Engineer: The target is a JAB domain-containing protein from Clostridium: MTYKYIKPFYVNFDKEILVAITLDSKNYVTSISIVSIGTINTLHTTPVEVFKTAIITNSISILLVHNHPSGDPTPSKTDIEETLRFVESGELLGIKLLDHIILGDNTFFSFKKNNII

The starting antibody Fv, numbered sequentially along each chain, is: VH: EVQLQESGTELVKPGASVKISCKASGYTFTSNVMHWVKQRPEQGLEWIGYILPTDDLTKYNEKFKVKATLTADQSSSTAYMQLNSLTSEDSAVYFCKRIVQTEKIKTYWGQGTTLTVSS VL: DIELTQSPSSLSASLGGKVTITCKASQDIENVLGWYQHKPGKGPRLLIHYGDTLEPGIPSRFRGSGSGRDYSFSISNLEGGDIATYYCLQVKSGPTFGGGTKLEIK

A model of the two together, with the target as the first chain:
């Protein structure tokens, strides 16, 4: 159900699109924003760019979502390293990274469910 | 309660190797990375690297890439750091460190392992 | 790697006084910087995150400020319990600590 709801959010999936969903202390969504288009590493995504809407809205947590155009949601080494960097940055920003979800063809990978974070 | 328990003080000779342990309890060991940090008097703190226990993914500070090898054993909830070809410059206190994201974000540190390399 | 140049390396000050420690980054770290207190026999303790935000339970006499590459940390109304080594830490790109500042109180 949640996967099907998120999938239409990615209208044109021939590129990677990173989306940040920010939440307040009651876990209500405070914003949804596109952080980058293209691979996370290729765009030199910074912690501030990932967390900025959460900082501005005084949100306490974020959820990250991006897609793999190949249809395979398996994280690359770069996906893992950047996600771990965002957890570290979240500590120093006071913002929890709840999960990072990678969307594939009717499938997904959750960093939280796979105990990476 | 989250605890990181490191191995005890080590006295070793130059040229030897040592393996320092960090046993985690009170938290899911595989969630997030375990960091290692070196502290020398007058030199401050230096980040050595991390290991992600779920798939043994490591990342090293280039300064330590040859010196240190990080491993983890999920069955014992223990992270290890092996230091090779020891010299007096390796004499330091070594900490393991972990961020735990539960209701709050909190960082936990081991008590430190003192390594003395002397002839 | 991003280098942090922390100054001074040591300080000596009087009870009730004020000290200031600076941390300069080799590039813009966008406030992804914390200040730690480290006492012998204990692990480091995070005092301040996001350059200027106090951790819960930390007294307001500890203060952080700065932006970009230049950050400051101050302690006012010094107490004996403030004797420690203080570090800045950035995690924008790989963790890097400052060199530390050893605080002594006369």
């Amino acid at each position: 159900m949640t996967y099907k709801y998120i999938k239409p959010f990615y209208v044109n999936f021939d590129k990677e699109i990173l989306v940040a969903i920010t939440l307040d202390s009651k876990n209500y969504v405070t914003s949804i924003s596109i952080v980058s288009i293209g691979t996370i590493n290729t765009l030199h995504t910074t912690p501030v760019e990932v967390f900025k809407t959460a900082i501005i809205t005084n949100s306490i947590s974020i959820l990250l979502v991006h897609n793999h155009p190949s249809g395979d949601p398996t994280p690359s080494k770069t996906d893992i390293e950047e996600t771990l960097r965002f957890v570290e940055s979240g500590e120093l920003l006071g913002i929890k990274l709840l999960d990072h979800i990678i969307l594939g063809d009717n499938t997904f990978f959750s960093f939280k469910k796979n105990n990476i974070i | 309660e989250v605890q990181l328990q490191e191995s005890g003080t080590e006295l070793v000779k130059p040229g030897a190797s040592v393996k320092i342990s960090c046993k985690a309890s009170g938290y899911t060991f595989t969630s997030n990375v375990m960091h290692w940090v070196k502290q020398r008097p007058e030199q401050g703190l230096e980040w050595i690297g991390y290991i992600l226990p779920t798939d043994d993914l490591t990342k090293y500070n280039e300064k330590f890439k040859v010196k240190a090898t990080l491993t983890a054993d999920q069955s014992s909830s223990t992270a290890y750091m092996q230091l090779n070809s020891l010299t007096s410059e390796d004499s330091a206190v070594y900490f393991c460190k972990r961020i735990v994201q539960t209701e709050k974000i909190k960082t936990y540190w081991g008590q430190g392992t003192t390594l003395t390399v002397s002839s | 790697d991003i280098e942090l140049t922390q100054s001074p390396s040591s300080l000596s000050a009087s009870l009730g006084g004020k000290v200031t420690i600076t941390c300069k980054a080799s590039q813009d770290i966008e406030n992804v910087l914390g200040w730690y207190q480290h006492k012998p026999g204990k692990g480091p303790r995070l005092l301040i995150h996001y350059g200027d935000t106090l951790e819960p339970g930390i007294p307001s006499r500890f203060r952080g400020s700065g932006s970009g590459r230049d950050y400051s940390f101050s302690i006012s109304n010094l107490e004996g319990g403030d004797i420690a080594t203080y570090y800045c830490l950035q995690v924008k790109s790989g963790p890097t600590f400052g060199g530390g500042t050893k605080l002594e109180i006369k």

Analyst: Every structure and binding outcome here is a prediction from modeling, not a measurement.

Engineer: What do VH V33F, VH L57Y and VL Y50E do together?

Analyst: They are predicted to bind far worse, with no reliable pose. In the parent, VH V33 rests on target L84, VH L57 on K77 and I80, and VL Y50 on I55 and L93. The new rings may crowd the target while glutamate puts charge on a hydrophobic patch, but the effects can't be separated.

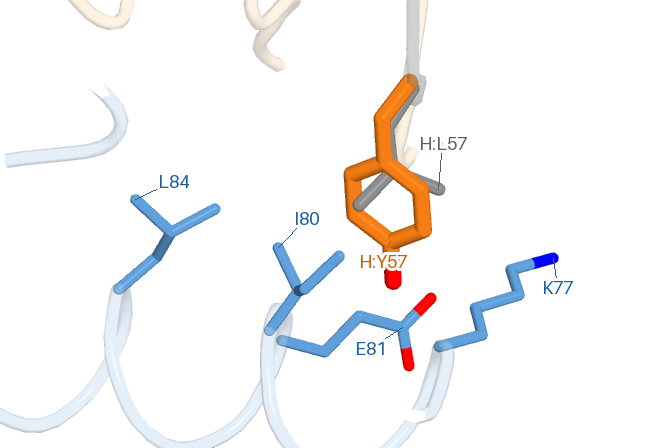
VH L57Y overlaid on the parent's pose near K77, I80, E81 and L84, with the old side chain gray, the new one orange and target residues blue. The close-ups each come from a single predicted structure, whose polar contacts are dashed; the text counts only contacts that most of the models share.

Engineer: How about VH Q101L with VL E30T?

Analyst: That pair is expected to hurt badly. VH Q101, in CDR-H3, lies against target V87 and K96 and hydrogen-bonds to the L97 backbone, which a leucine side chain cannot do. VL E30 contacts target V48, and threonine may fall short. The placement becomes uncertain, so either could be responsible.

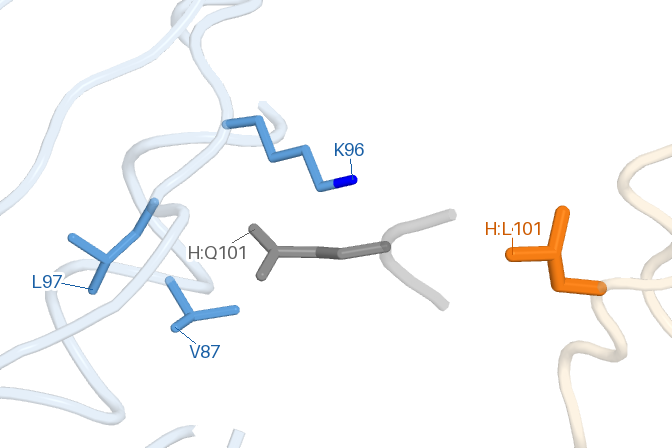
VH Q101L on the parent's pose, beside target V87, K96 and L97.

Engineer: And VH S31R, VH K97L and VL L89I?

Analyst: Predicted binding is much worse, and no convincing complex forms. The original residues only graze the target: VH S31 at N115 to I117, VH K97 at E88, and VL L89 at L92. Removing a positive charge beside E88 may contribute.

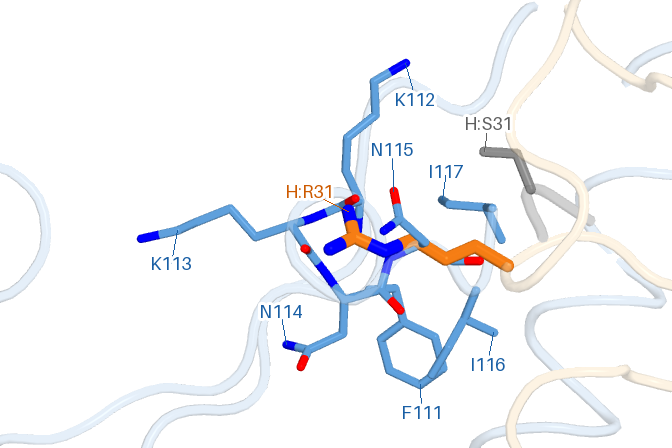
VH S31R superimposed on the parent's pose, near target N115, I116 and I117.

Engineer: What about VH D55Y alone?

Analyst: It is expected to hurt greatly. This CDR-H2 aspartate just brushes target I80, and the tyrosine variant has no dependable pose. An aromatic ring seems a reasonable partner for isoleucine, so the contacts don't explain this.

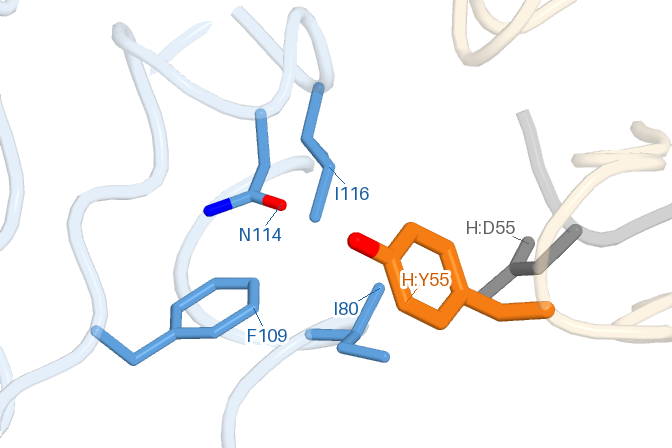
VH D55Y with target I80, F109, N114 and I116.

Engineer: Suppose CDR-H2 takes VH P53Q, T54S and D55I.

Analyst: That variant is predicted to bind far worse and cannot be placed reliably. VH P53 has no steady contact, VH T54 skims target N114 to I116, and VH D55 skims I80. Losing the rigid proline might reshape the loop, though it isn't tested alone.

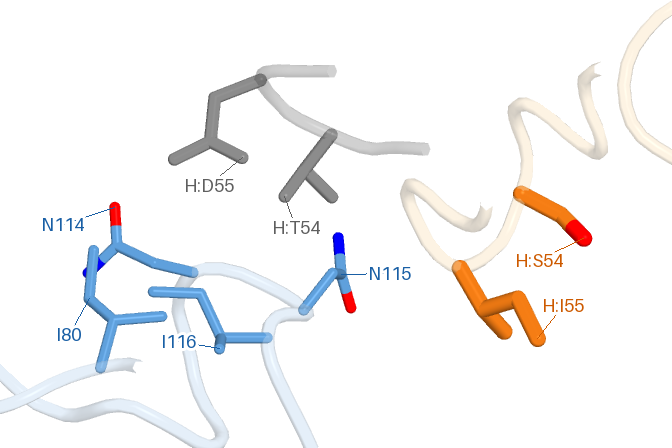
VH T54S and D55I laid over the parent's pose, near target I80, N114, N115 and I116.

Engineer: What does VL K92Y do?

Analyst: It is predicted to bind better, and this variant becomes the parent. Like the lysine, the CDR-L3 tyrosine sits against target T46 and P47 and keeps a backbone hydrogen bond to R85. Since the partners are unchanged, I infer that a flat ring suits the proline surface better than a flexible, charged chain.

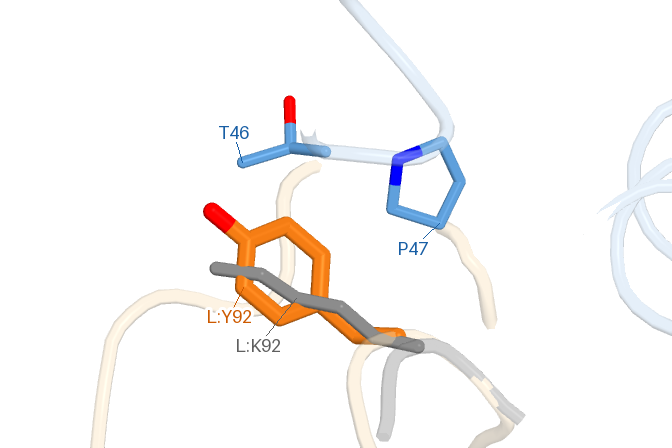
VL K92Y beside target T46 and P47.

Engineer: What happens with VH S31Y?

Analyst: The change is expected to hurt. In CDR-H1, serine lightly touches target N115, I116 and I117, whereas tyrosine grazes only N115. Neighboring VH N32 also loses its backbone hydrogen bond with I116, suggesting that the ring shifts the loop against the target's tail.

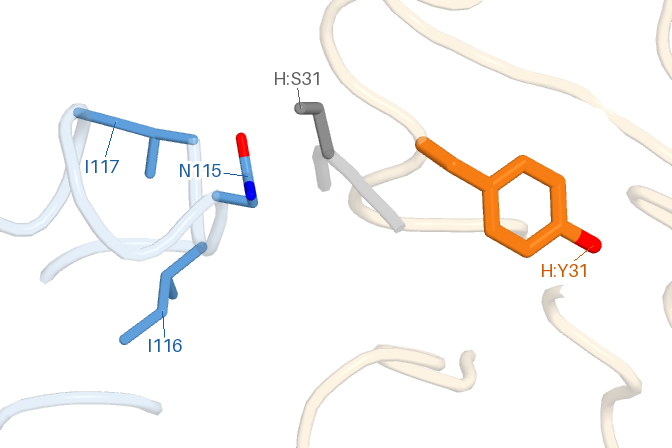
VH S31Y near target N115, I116 and I117.

Engineer: And VH D55Y paired with VL V91I?

Analyst: Binding is predicted to be much worse, with no trustworthy pose. VL V91 nestles against target E88, S89 and L92, where an extra carbon may not fit. But VH D55Y is also unfavorable alone in the starting design, so I can't single out the isoleucine.

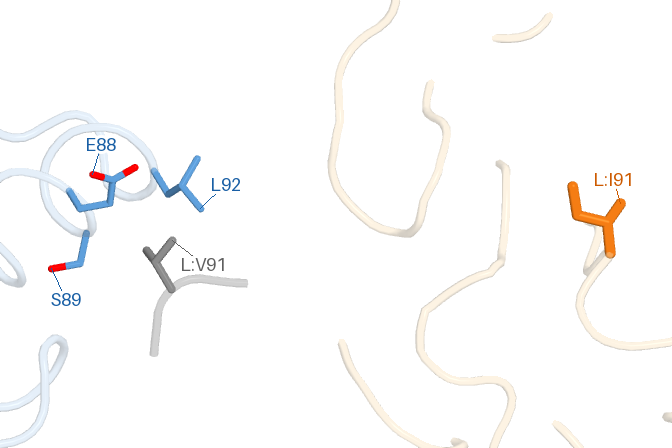
VL V91I placed on the parent's pose, by target E88, S89 and L92.

Engineer: How do VH T30S and VH K97N fare?

Analyst: They are expected to hurt severely, leaving the pose unresolved. VH T30 only brushes target N115 and I116, but in this parent VH K97 forms a salt bridge with E88. Short, neutral asparagine cannot replace that charge pair, making it the likelier cause.

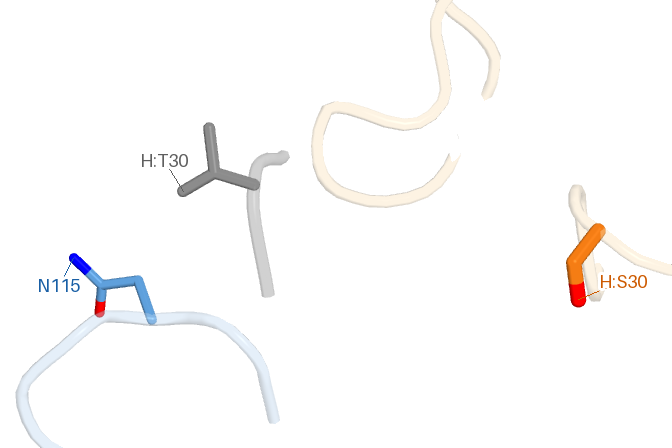
VH T30S overlaid on the parent's pose, next to target N115.

Engineer: What about VH I105L and VL L89D?

Analyst: The pair is predicted to bind far worse, without a credible pose. VH I105 fits against target E91, I95 and K96, and leucine branches differently. VL L89 packs against target L92, so aspartate would put a charge at a hydrophobic contact, plausibly the greater cost.

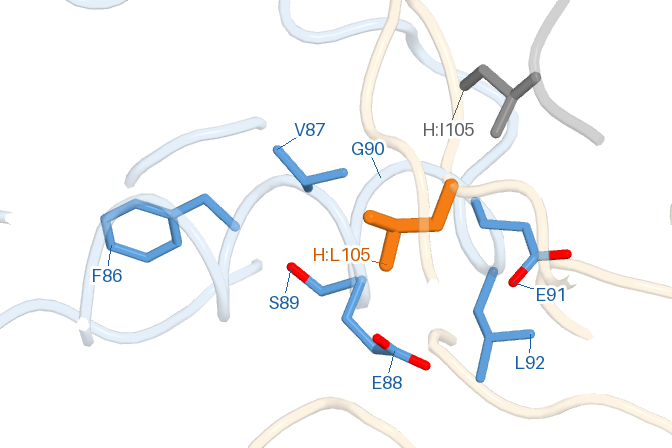
VH I105L on the parent's pose, alongside target F86 through L92.

Engineer: Take VH Y50F with VH T54Y.

Analyst: These are expected to hurt a great deal. VH Y50 leans on target L84, and phenylalanine keeps the ring but drops the hydroxyl. Tyrosine at VH 54 adds bulk where threonine skims N114 to I116. With no reliable pose, the cause stays open.

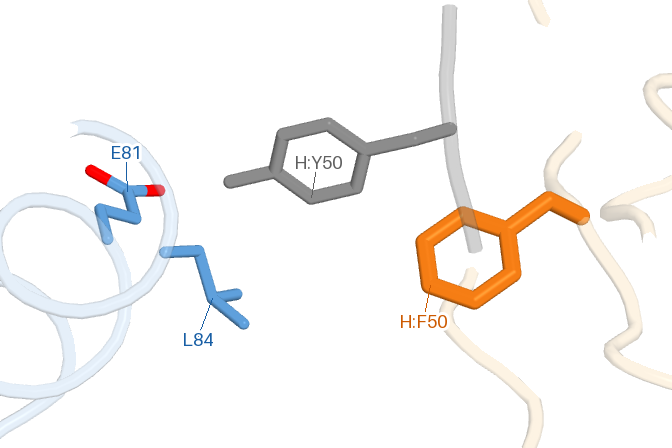
VH Y50F superimposed on the parent's pose, near target E81 and L84.

Engineer: What if VH S31Y, VH D55Y and VH T107S come together?

Analyst: The combination is predicted to bind better and becomes the parent. VH Y55 packs against target I80 and I116, while VH Y31 only grazes the tail. VH S107 keeps threonine's hydrogen bond to E91 and adds one through the backbone. VH I105 trades target I95 for V87 and G90, VH I99 loses E91, and VH N32 loses its bond to I116.

Engineer: But each tyrosine is expected to hurt alone.

Analyst: Yes, so context seems to matter. The smaller serine may let CDR-H3 settle differently, but T107S is never isolated, and this variant also carries VL Y92, which the lone D55Y variant lacks.

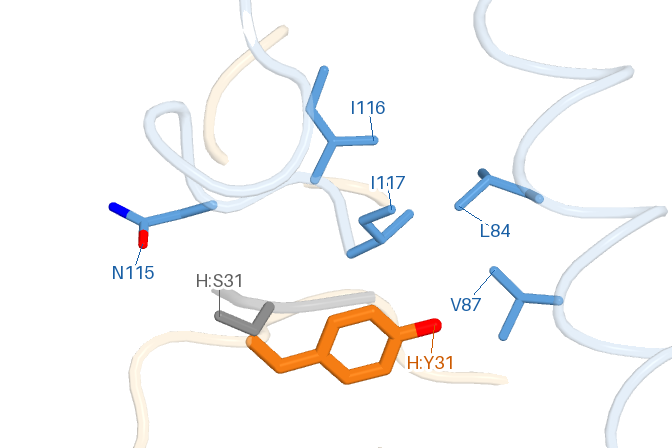
VH S31Y with target L84, V87, N115, I116 and I117.

Engineer: And VH Y31S with VL S93D?

Analyst: That is expected to help, and both changes carry forward. The restored VH S31 hydrogen-bonds to the target I116 backbone and packs against I117, closer than tyrosine manages. VL S93 has no steady contact, while aspartate just reaches target R85, perhaps attracted by its charge. VH H35 loses its hydrogen bond to E88. Either change could account for the gain.

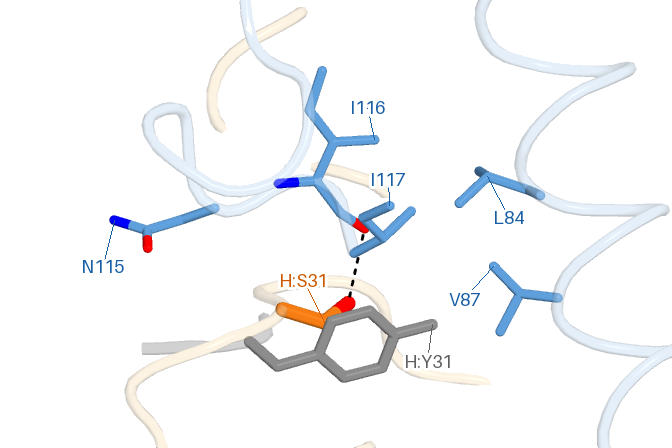
VH Y31S with target L84, V87, N115, I116 and I117.

Engineer: What do VH E103N and VH S107D do?

Analyst: They are predicted to bind far worse, and the pose becomes uncertain. VH E103 bonds to target K96 through its backbone, which asparagine could retain, though the charge is lost. Aspartate at VH 107 replaces a hydroxyl donor with a negative charge facing E91, so repulsion is a plausible cause.

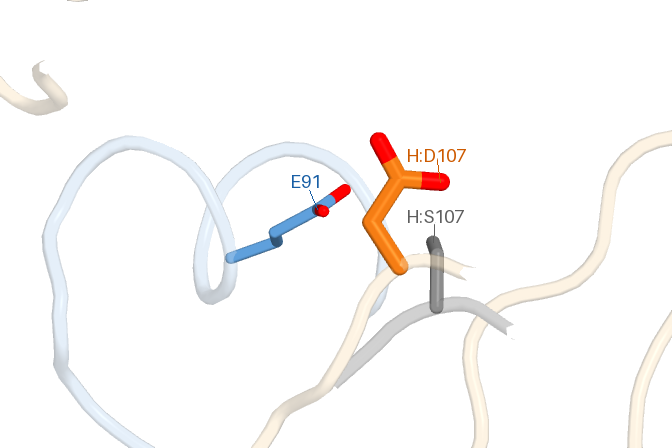
VH S107D beside target E91.

Engineer: Which design comes out best overall?

Analyst: The one with VH D55Y, VH T107S, VL K92Y and VL S93D. Its modeled interface is confident, and it is predicted to bind far better than the start: VH: EVQLQESGTELVKPGASVKISCKASGYTFTSNVMHWVKQRPEQGLEWIGYILPTYDLTKYNEKFKVKATLTADQSSSTAYMQLNSLTSEDSAVYFCKRIVQTEKIKSYWGQGTTLTVSS VL: DIELTQSPSSLSASLGGKVTITCKASQDIENVLGWYQHKPGKGPRLLIHYGDTLEPGIPSRFRGSGSGRDYSFSISNLEGGDIATYYCLQVYDGPTFGGGTKLEIK

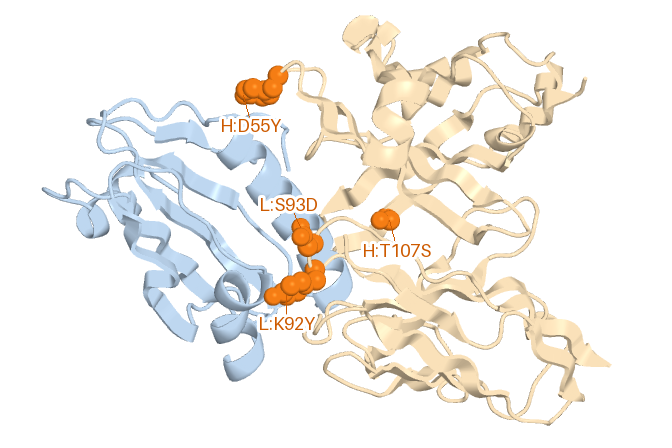
The whole final complex, with the target pale blue, the binder pale orange and side chains that differ from the start as orange spheres.

Engineer: So what does this target want from a binder?

Analyst: The predictions favor hydrophobic cover along the target helix from K77 to L93. VH V33 and Y50 meet L84, VH L57 meets I80, VH I99 and I105 meet V87, and VL L46, H49, Y50, L89 and V91 surround L92. They favor a ring at VL 92 against P47 and, only in the right context, at VH 55 against I80, F109 and I116.

For polar contacts, they favor small serines at VH 31 by the target's tail and VH 107 by E91, glutamine at VH 101 for the L97 backbone, and lysine at VH 97 near E88. They lean against negative charge facing E91 or the hydrophobic L92 and L93, and against bulk at VH 31. Most of these preferences are inferred from combined changes, so they remain tentative.